# A minibinder against a Bacillales amino acid-binding protein

A phenylalanine on an accessible strand marked the site on the target, an amino acid-binding protein from Bacillales. Beside that strand lay a helix rich in alanine and leucine.

Target sequence: MKLEILDSTFSVIKLSPTETVPSWATNCDVFSITRTDEELSIVCPSECLSTNGELKEVENDWKCIKVEGILDFGLTGILASLANPLAENKISIFAISTFNTDYLLVKNHSIEKAKSVLENAGHTFI

Starting 70-residue minibinder: GKRLRVFLQFRQDFDEDDPNDRAPASAILRFVDDDGNVEIVTFSATEPNAEVPDFLAFVLRFAAARAAAQ

Structure prediction before any mutation:
Amino acid sequence: MKLEILDSTFSVIKLSPTETVPSWATNCDVFSITRTDEELSIVCPSECLSTNGELKEVENDWKCIKVEGILDFGLTGILASLANPLAENKISIFAISTFNTDYLLVKNHSIEKAKSVLENAGHTFI
Amino acid sequence: GKRLRVFLQFRQDFDEDDPNDRAPASAILRFVDDDGNVEIVTFSATEPNAEVPDFLAFVLRFAAARAAAQ
């Protein structure tokens, strides 16, 4: 696959499942928000955090790898072809599918290793 | 027939200081039909050392089976 490392650094935030989505979470070009009965999970560029309050569960310093192009609907092996090599090399991953494509987050300190692992698996970076 | 769209969110963490100590993998599937109805199914590996390829393969097989049942 052709892959792109996005310029921004991302944060992963966990809030109570009953909280209202904060306005800062959607005031950015790229974000992901997932609510379950256990959590309200937010992924966004770190610069979009505009809270002066204490966020108790925040994970900073994620980098995002975007799959270039528009992918078919339905299940494919694309996420597996990315996630499996990284997991075999003990790299923490957080993957999100969208309508058009997939996004894979890795910690900033792992981005160069992740790039090498994915290149060795047959992917290319633009 | 209705078309069922499937969206996946998947996570696996590793402790680089202790390769035997890792968090369970987790996944969220969202199934969206043509009428806009949404079903959410969540998975968590109950064993910290569960193999990621096996867990992810299971989640993907579940999603494919659900989509086929429409």

All structures and outcomes here came from computational prediction, and none was measured at the bench.

At the start, the binder's first strand paired with target I93, A95 and S97 through backbone hydrogen bonds, and its helix lay against the target's. Each design was made from the parent sequence, meaning the best so far, and only improvements were carried forward.

## The paired strand and its surroundings

Q12D changed a binder glutamine whose backbone paired with target I93. With it in place, the target was predicted to be engaged about as well as by the parent sequence. Aspartate kept the pairing, which needs no particular side chain, and binder I28 gained contact with target T34 and T36.

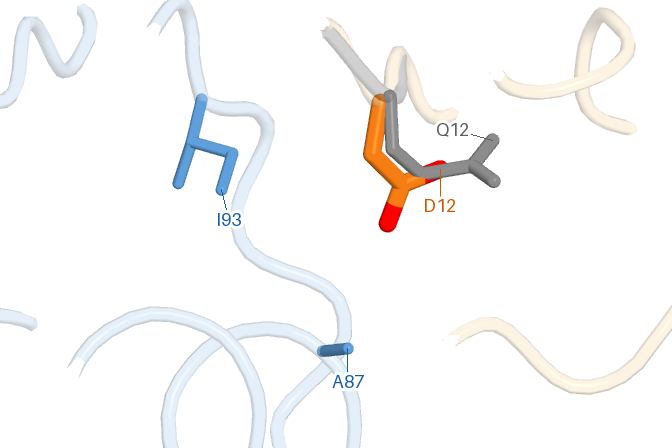
Q12D near target A87 and I93, with the old side chain gray, the new one orange and target residues blue. Only one of the repeated predictions is pictured each time, with dashes for its possible hydrogen bonds; the text counts only contacts that most of the models share.

R11G and F14Y came together. Binder R11 had formed a salt bridge with target E59 and rested on F94, while binder F14 lay against target A87, K90 and I91. In this variant, the predicted hold on the target was far weaker. The binder could not be placed reliably. Losing arginine's contacts and loosening the strand with glycine was a plausible cause, though neither substitution was isolated.

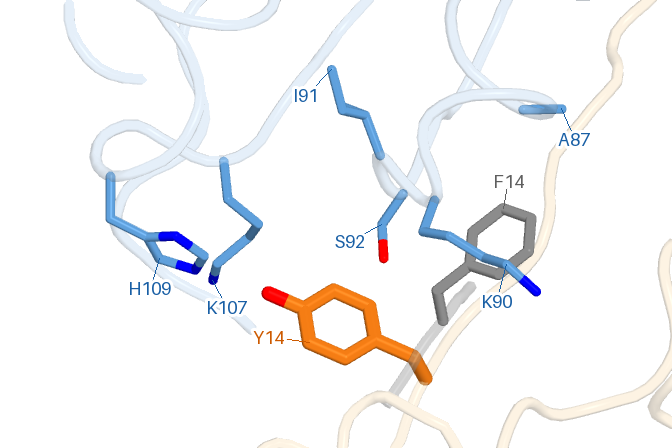
F14Y, overlaid on the earlier design's pose, near target A87, K90, I91 and S92.

F10V shrank a binder residue that touched target I93 and paired with A95. Predicted affinity held roughly steady. Valine lost the I93 contact but kept the backbone bond, and the binder's helix contacts shifted. Its preference for strands may have offset the lost packing.

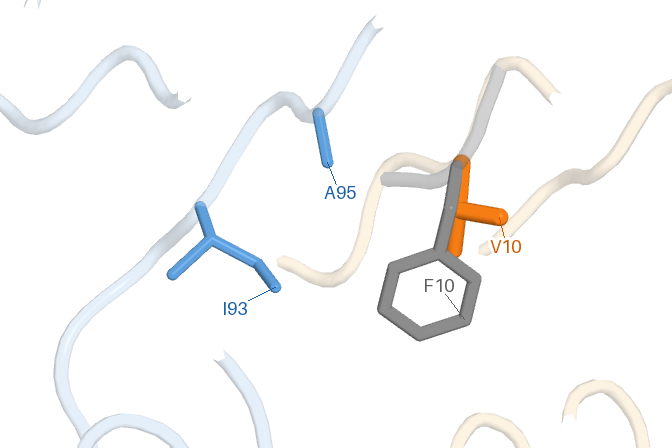
F10V beside target I93 and A95.

## The binder's helix, loop and second strand

A50G removed a methyl group from a binder helix position with no consistent target contact. According to the structural model, it increased binding, and it entered the parent sequence. Glycine made no consistent contact either, so the contacts did not explain the gain.

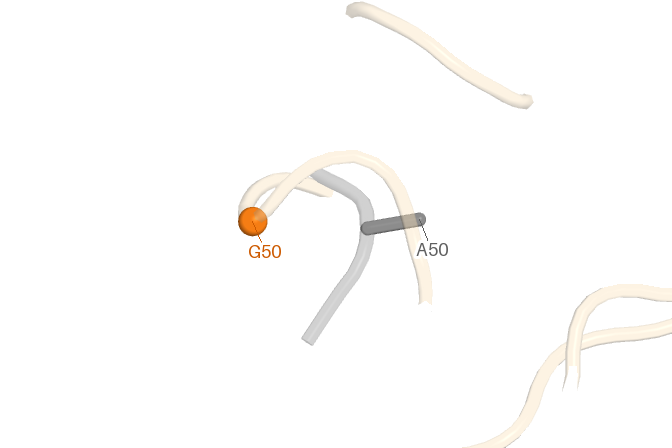
A50G, with no target residue close enough to draw.

R11Y and E16L replaced the binder arginine that met target E59 and F94, and a loop glutamate that grazed target K90, H109 and S110. With both, the design was predicted to rank below the parent sequence as a binder. Y11 lay against target W62 and F94, and L16 only brushed K90. Aromatic packing may not have repaid the lost salt bridge, although E16L could have contributed.

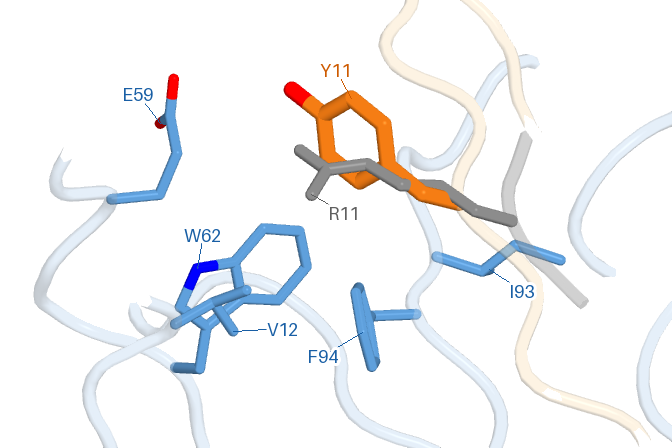
R11Y among target E59, W62 and F94.

F14L replaced the binder ring lying against target A87, K90 and I91. Its computed effect on binding was a large reduction. Leucine kept A87, K90 and the backbone's hydrogen bond to target S92 but lost I91, and binder V52 and L56 lost contacts too. The site seemed to need more than hydrophobicity.

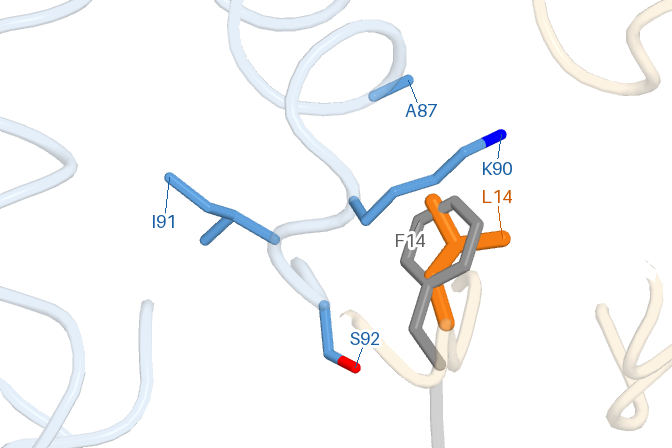
F14L beside target A87, K90, I91 and S92.

F14W enlarged the same ring, while L60I changed a binder leucine that skimmed target L75, T76 and A80. With these in place, modelled engagement was worse than with the parent sequence. W14 retained target K90 and I91 but lost A87, and I60 stayed peripheral. The indole may have been too bulky, but the two effects could not be separated.

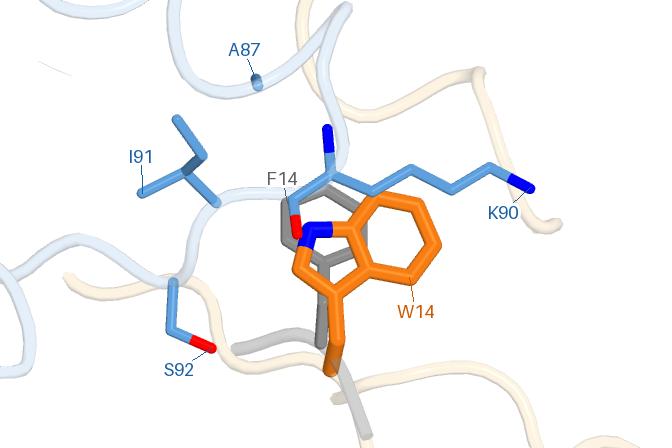
F14W beside target A87, K90, I91 and S92.

P24K replaced a proline in the binder's second strand that had no lasting target contact. In this variant, the predicted hold was stronger, and the substitution was kept. K24 also made no lasting contact, but binder Q9 now reached target I96, and binder Q12 met target A87 and the A83 backbone. Restoring the backbone amide hydrogen that proline lacks may have settled the binder's sheet.

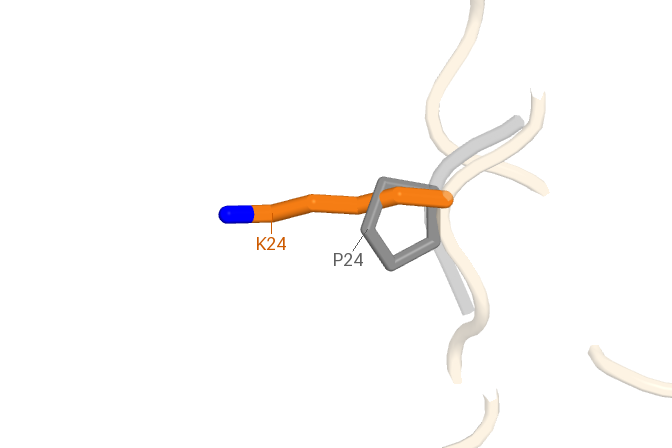
P24K, with no target residue near enough to show.

F14V put a short, branched side chain where the binder's ring had met target A87, K90 and I91. Predicted affinity fell sharply. Valine packed only against K90, though the backbone bond to target S92 survived. A new salt bridge from binder D21 to target K90 apparently could not make up for the ring's broad surface.

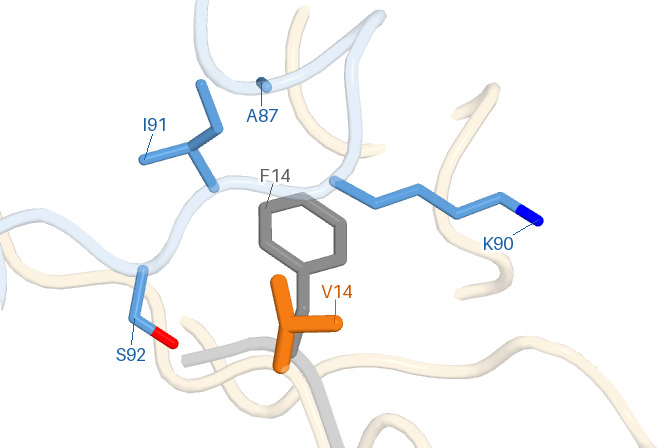
F14V beside target A87, K90, I91 and S92.

## Along the target's helix and strand

F7L and Q12M changed both ends of the binder's pairing segment. F7 had covered target T98 and F99, while Q12 touched target A87 and I93 and hydrogen-bonded to the A83 and I91 backbones. The modelled pair left binding essentially unaffected. L7 lost F99, and M12 exchanged side-chain hydrogen bonds for added packing against A83 and L86, perhaps an even trade.

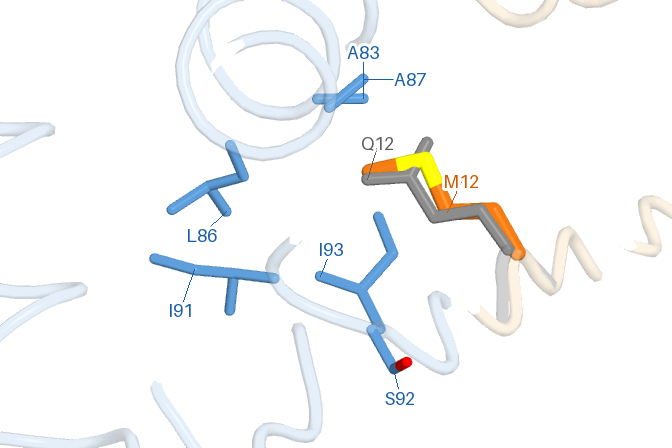
Q12M among target A83, L86, A87 and I93.

L8K and F14Y altered the binder leucine on target L79 and the ring on target A87, K90 and I91. This design was expected to rank alongside the parent sequence. K8 lost L79 but kept its backbone's bonds to target S97. Y14 preserved the ring's contacts and added a hydrogen bond to the A87 backbone. Tyrosine therefore looked acceptable, pointing toward R11G in the earlier pair, though gains and losses could have cancelled here.

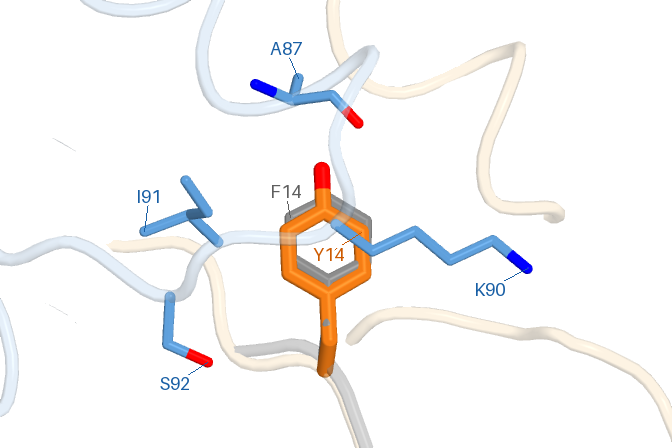
F14Y beside target A87, K90, I91 and S92.

P53Y replaced a binder helix proline resting on target A87. Its predicted effect on binding was a reduction. Tyrosine kept A87 and added packing and a hydrogen bond with target E88, but binder Q9 and Q12 lost contacts. The larger ring may have pushed the paired strand out of its best position.

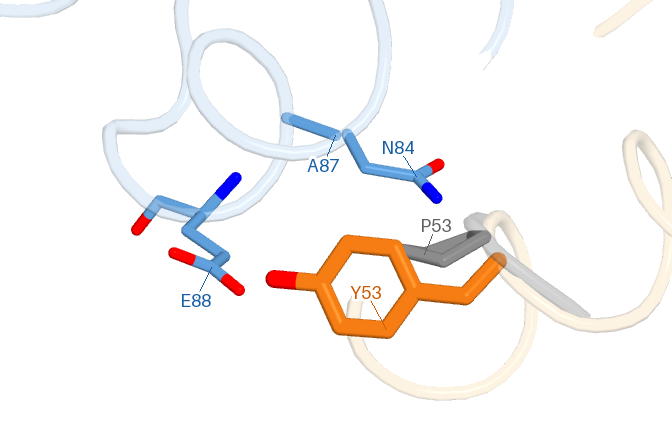
P53Y near target N84, A87 and E88.

Q12M was then made alone, removing the binder amide that bonded to the target's A83 and I91 backbones. The target was engaged about as well as by the parent sequence in the prediction. Methionine again met target A83, L86, A87 and I93. Like aspartate, it kept the backbone pairing with I93, which seemed to matter more than the side chain.

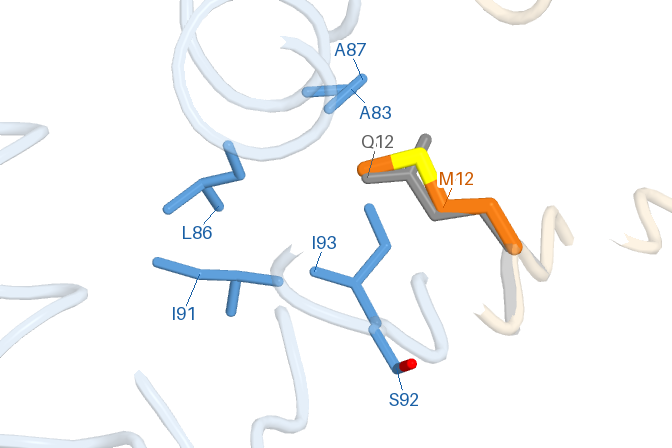
Q12M beside target A83, L86, A87 and I93.

F10Y added a hydroxyl to the binder ring on target I93. The computed hold on the target was stronger, and Y10 joined the parent sequence. It kept I93 and the A95 pairing while also reaching target L79. That reach may have helped, although the earlier tolerance of valine argued against a simple size rule.

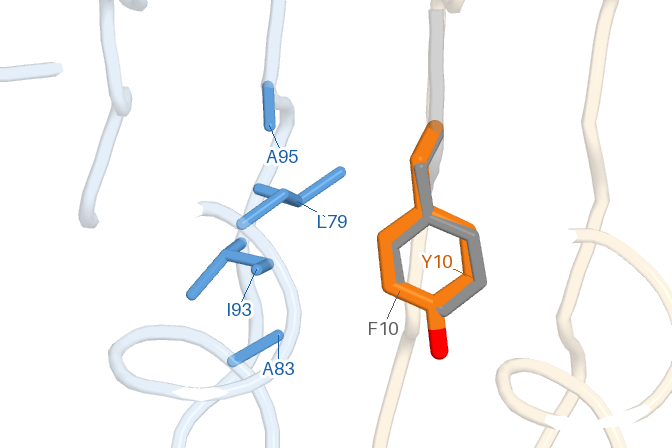
F10Y among target L79, A83, I93 and A95.

I40V and L60Q changed binder residues at the margin, I40 brushing target R35 and T36, and L60 brushing target T76 and A80. According to the structural model, they greatly decreased binding. V40 made no consistent contact, Q60 settled against T76, and binder P53 lost target N84 and A87. A polar residue may have shifted the binder's helix, or the smaller valine may have loosened its fold.

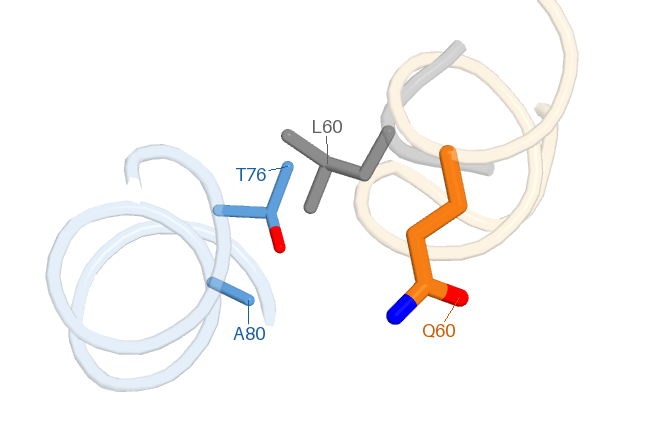
L60Q near target T76 and A80.

## The two faces of the paired strand

Q9V and E47I replaced a binder glutamine that hydrogen-bonded to target T34 and touched F94, and a binder glutamate without regular target contact. The design was predicted to rank above the parent sequence, and both substitutions were retained. V9 kept F94, binder I28 now met T34, and binder Y10 packed against target A95, while I47 made no regular contact. Both new residues favor strands, so either might have firmed up the sheet.

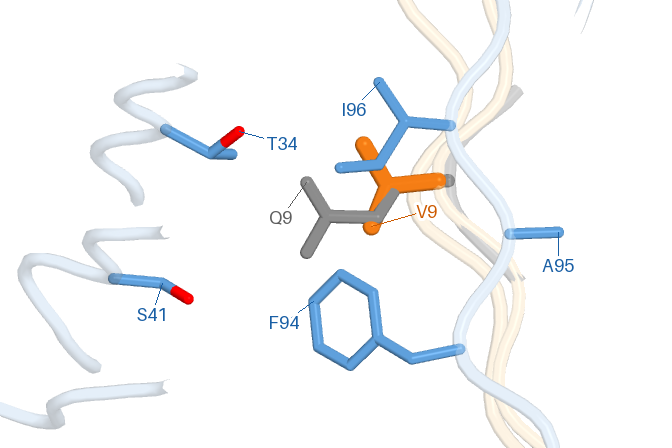
Q9V near target T34, S41, F94 and I96.

L8Q replaced a binder leucine that lay against target L75 and L79 and bonded through its backbone to S97. Predicted affinity went down. Glutamine kept the backbone pairing but lost both leucine contacts and the additional bond to S97. Lysine had also lost packing here, yet it kept that bond and came with F14Y, so lost packing may have been only part of the cause.

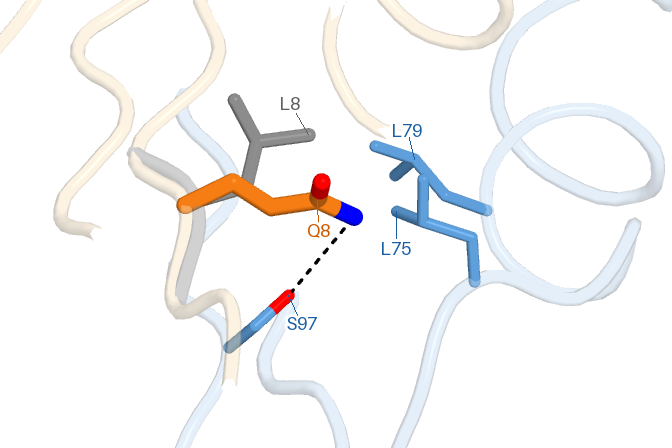
L8Q beside target L75, L79 and S97.

Y10M replaced the binder ring now resting on target I93 and A95. Its computed effect on binding was about neutral. Methionine preserved both contacts and the backbone pairing, suggesting that neither ring nor hydroxyl was essential.

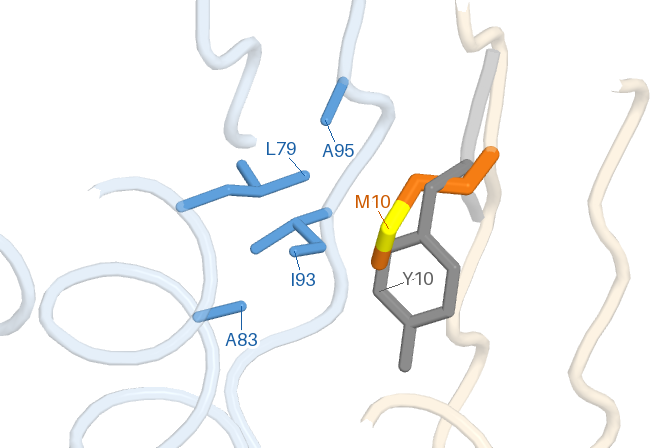
Y10M among target L79, A83, I93 and A95.

## The whole interface

The best design carried Q9V, F10Y, P24K, E47I and A50G. It was predicted to bind far better than the start, with a confidently modelled interface.

Final sequence: GKRLRVFLVYRQDFDEDDPNDRAKASAILRFVDDDGNVEIVTFSATIPNGEVPDFLAFVLRFAAARAAAQ

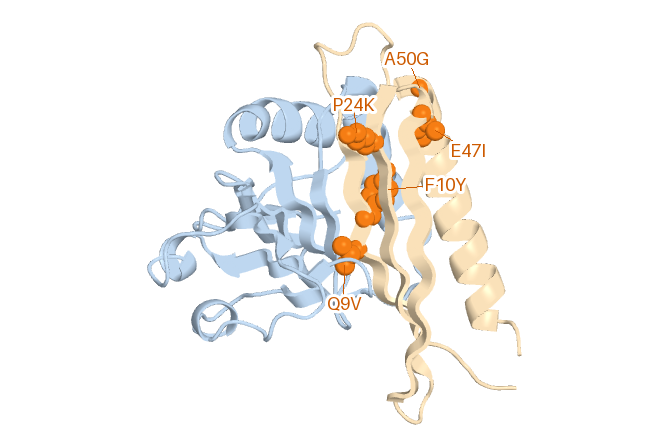
The final complex, with the target pale blue, the binder pale orange and side chains that differ from the start as orange spheres.

The predictions favored a binder strand paired through positions 8, 10 and 12 with target S97, A95 and I93. Binder position 14 was especially selective, suiting phenylalanine, or probably tyrosine, against target A87, K90 and I91. Leucine at binder position 8 suited target L75 and L79, and arginine at 11 appeared to suit target E59 and F94. Binder position 10 did well with tyrosine or methionine, while 12 accepted polar or nonpolar side chains. Away from direct contact, the predictions favored binder G50 and K24, as well as I47 when combined with V9 on target F94.

They disfavored smaller aliphatic residues at binder position 14, glutamine at 8 and tyrosine at 53. Designs that replaced binder R11 or L60 also fared worse, although that evidence came only from paired substitutions.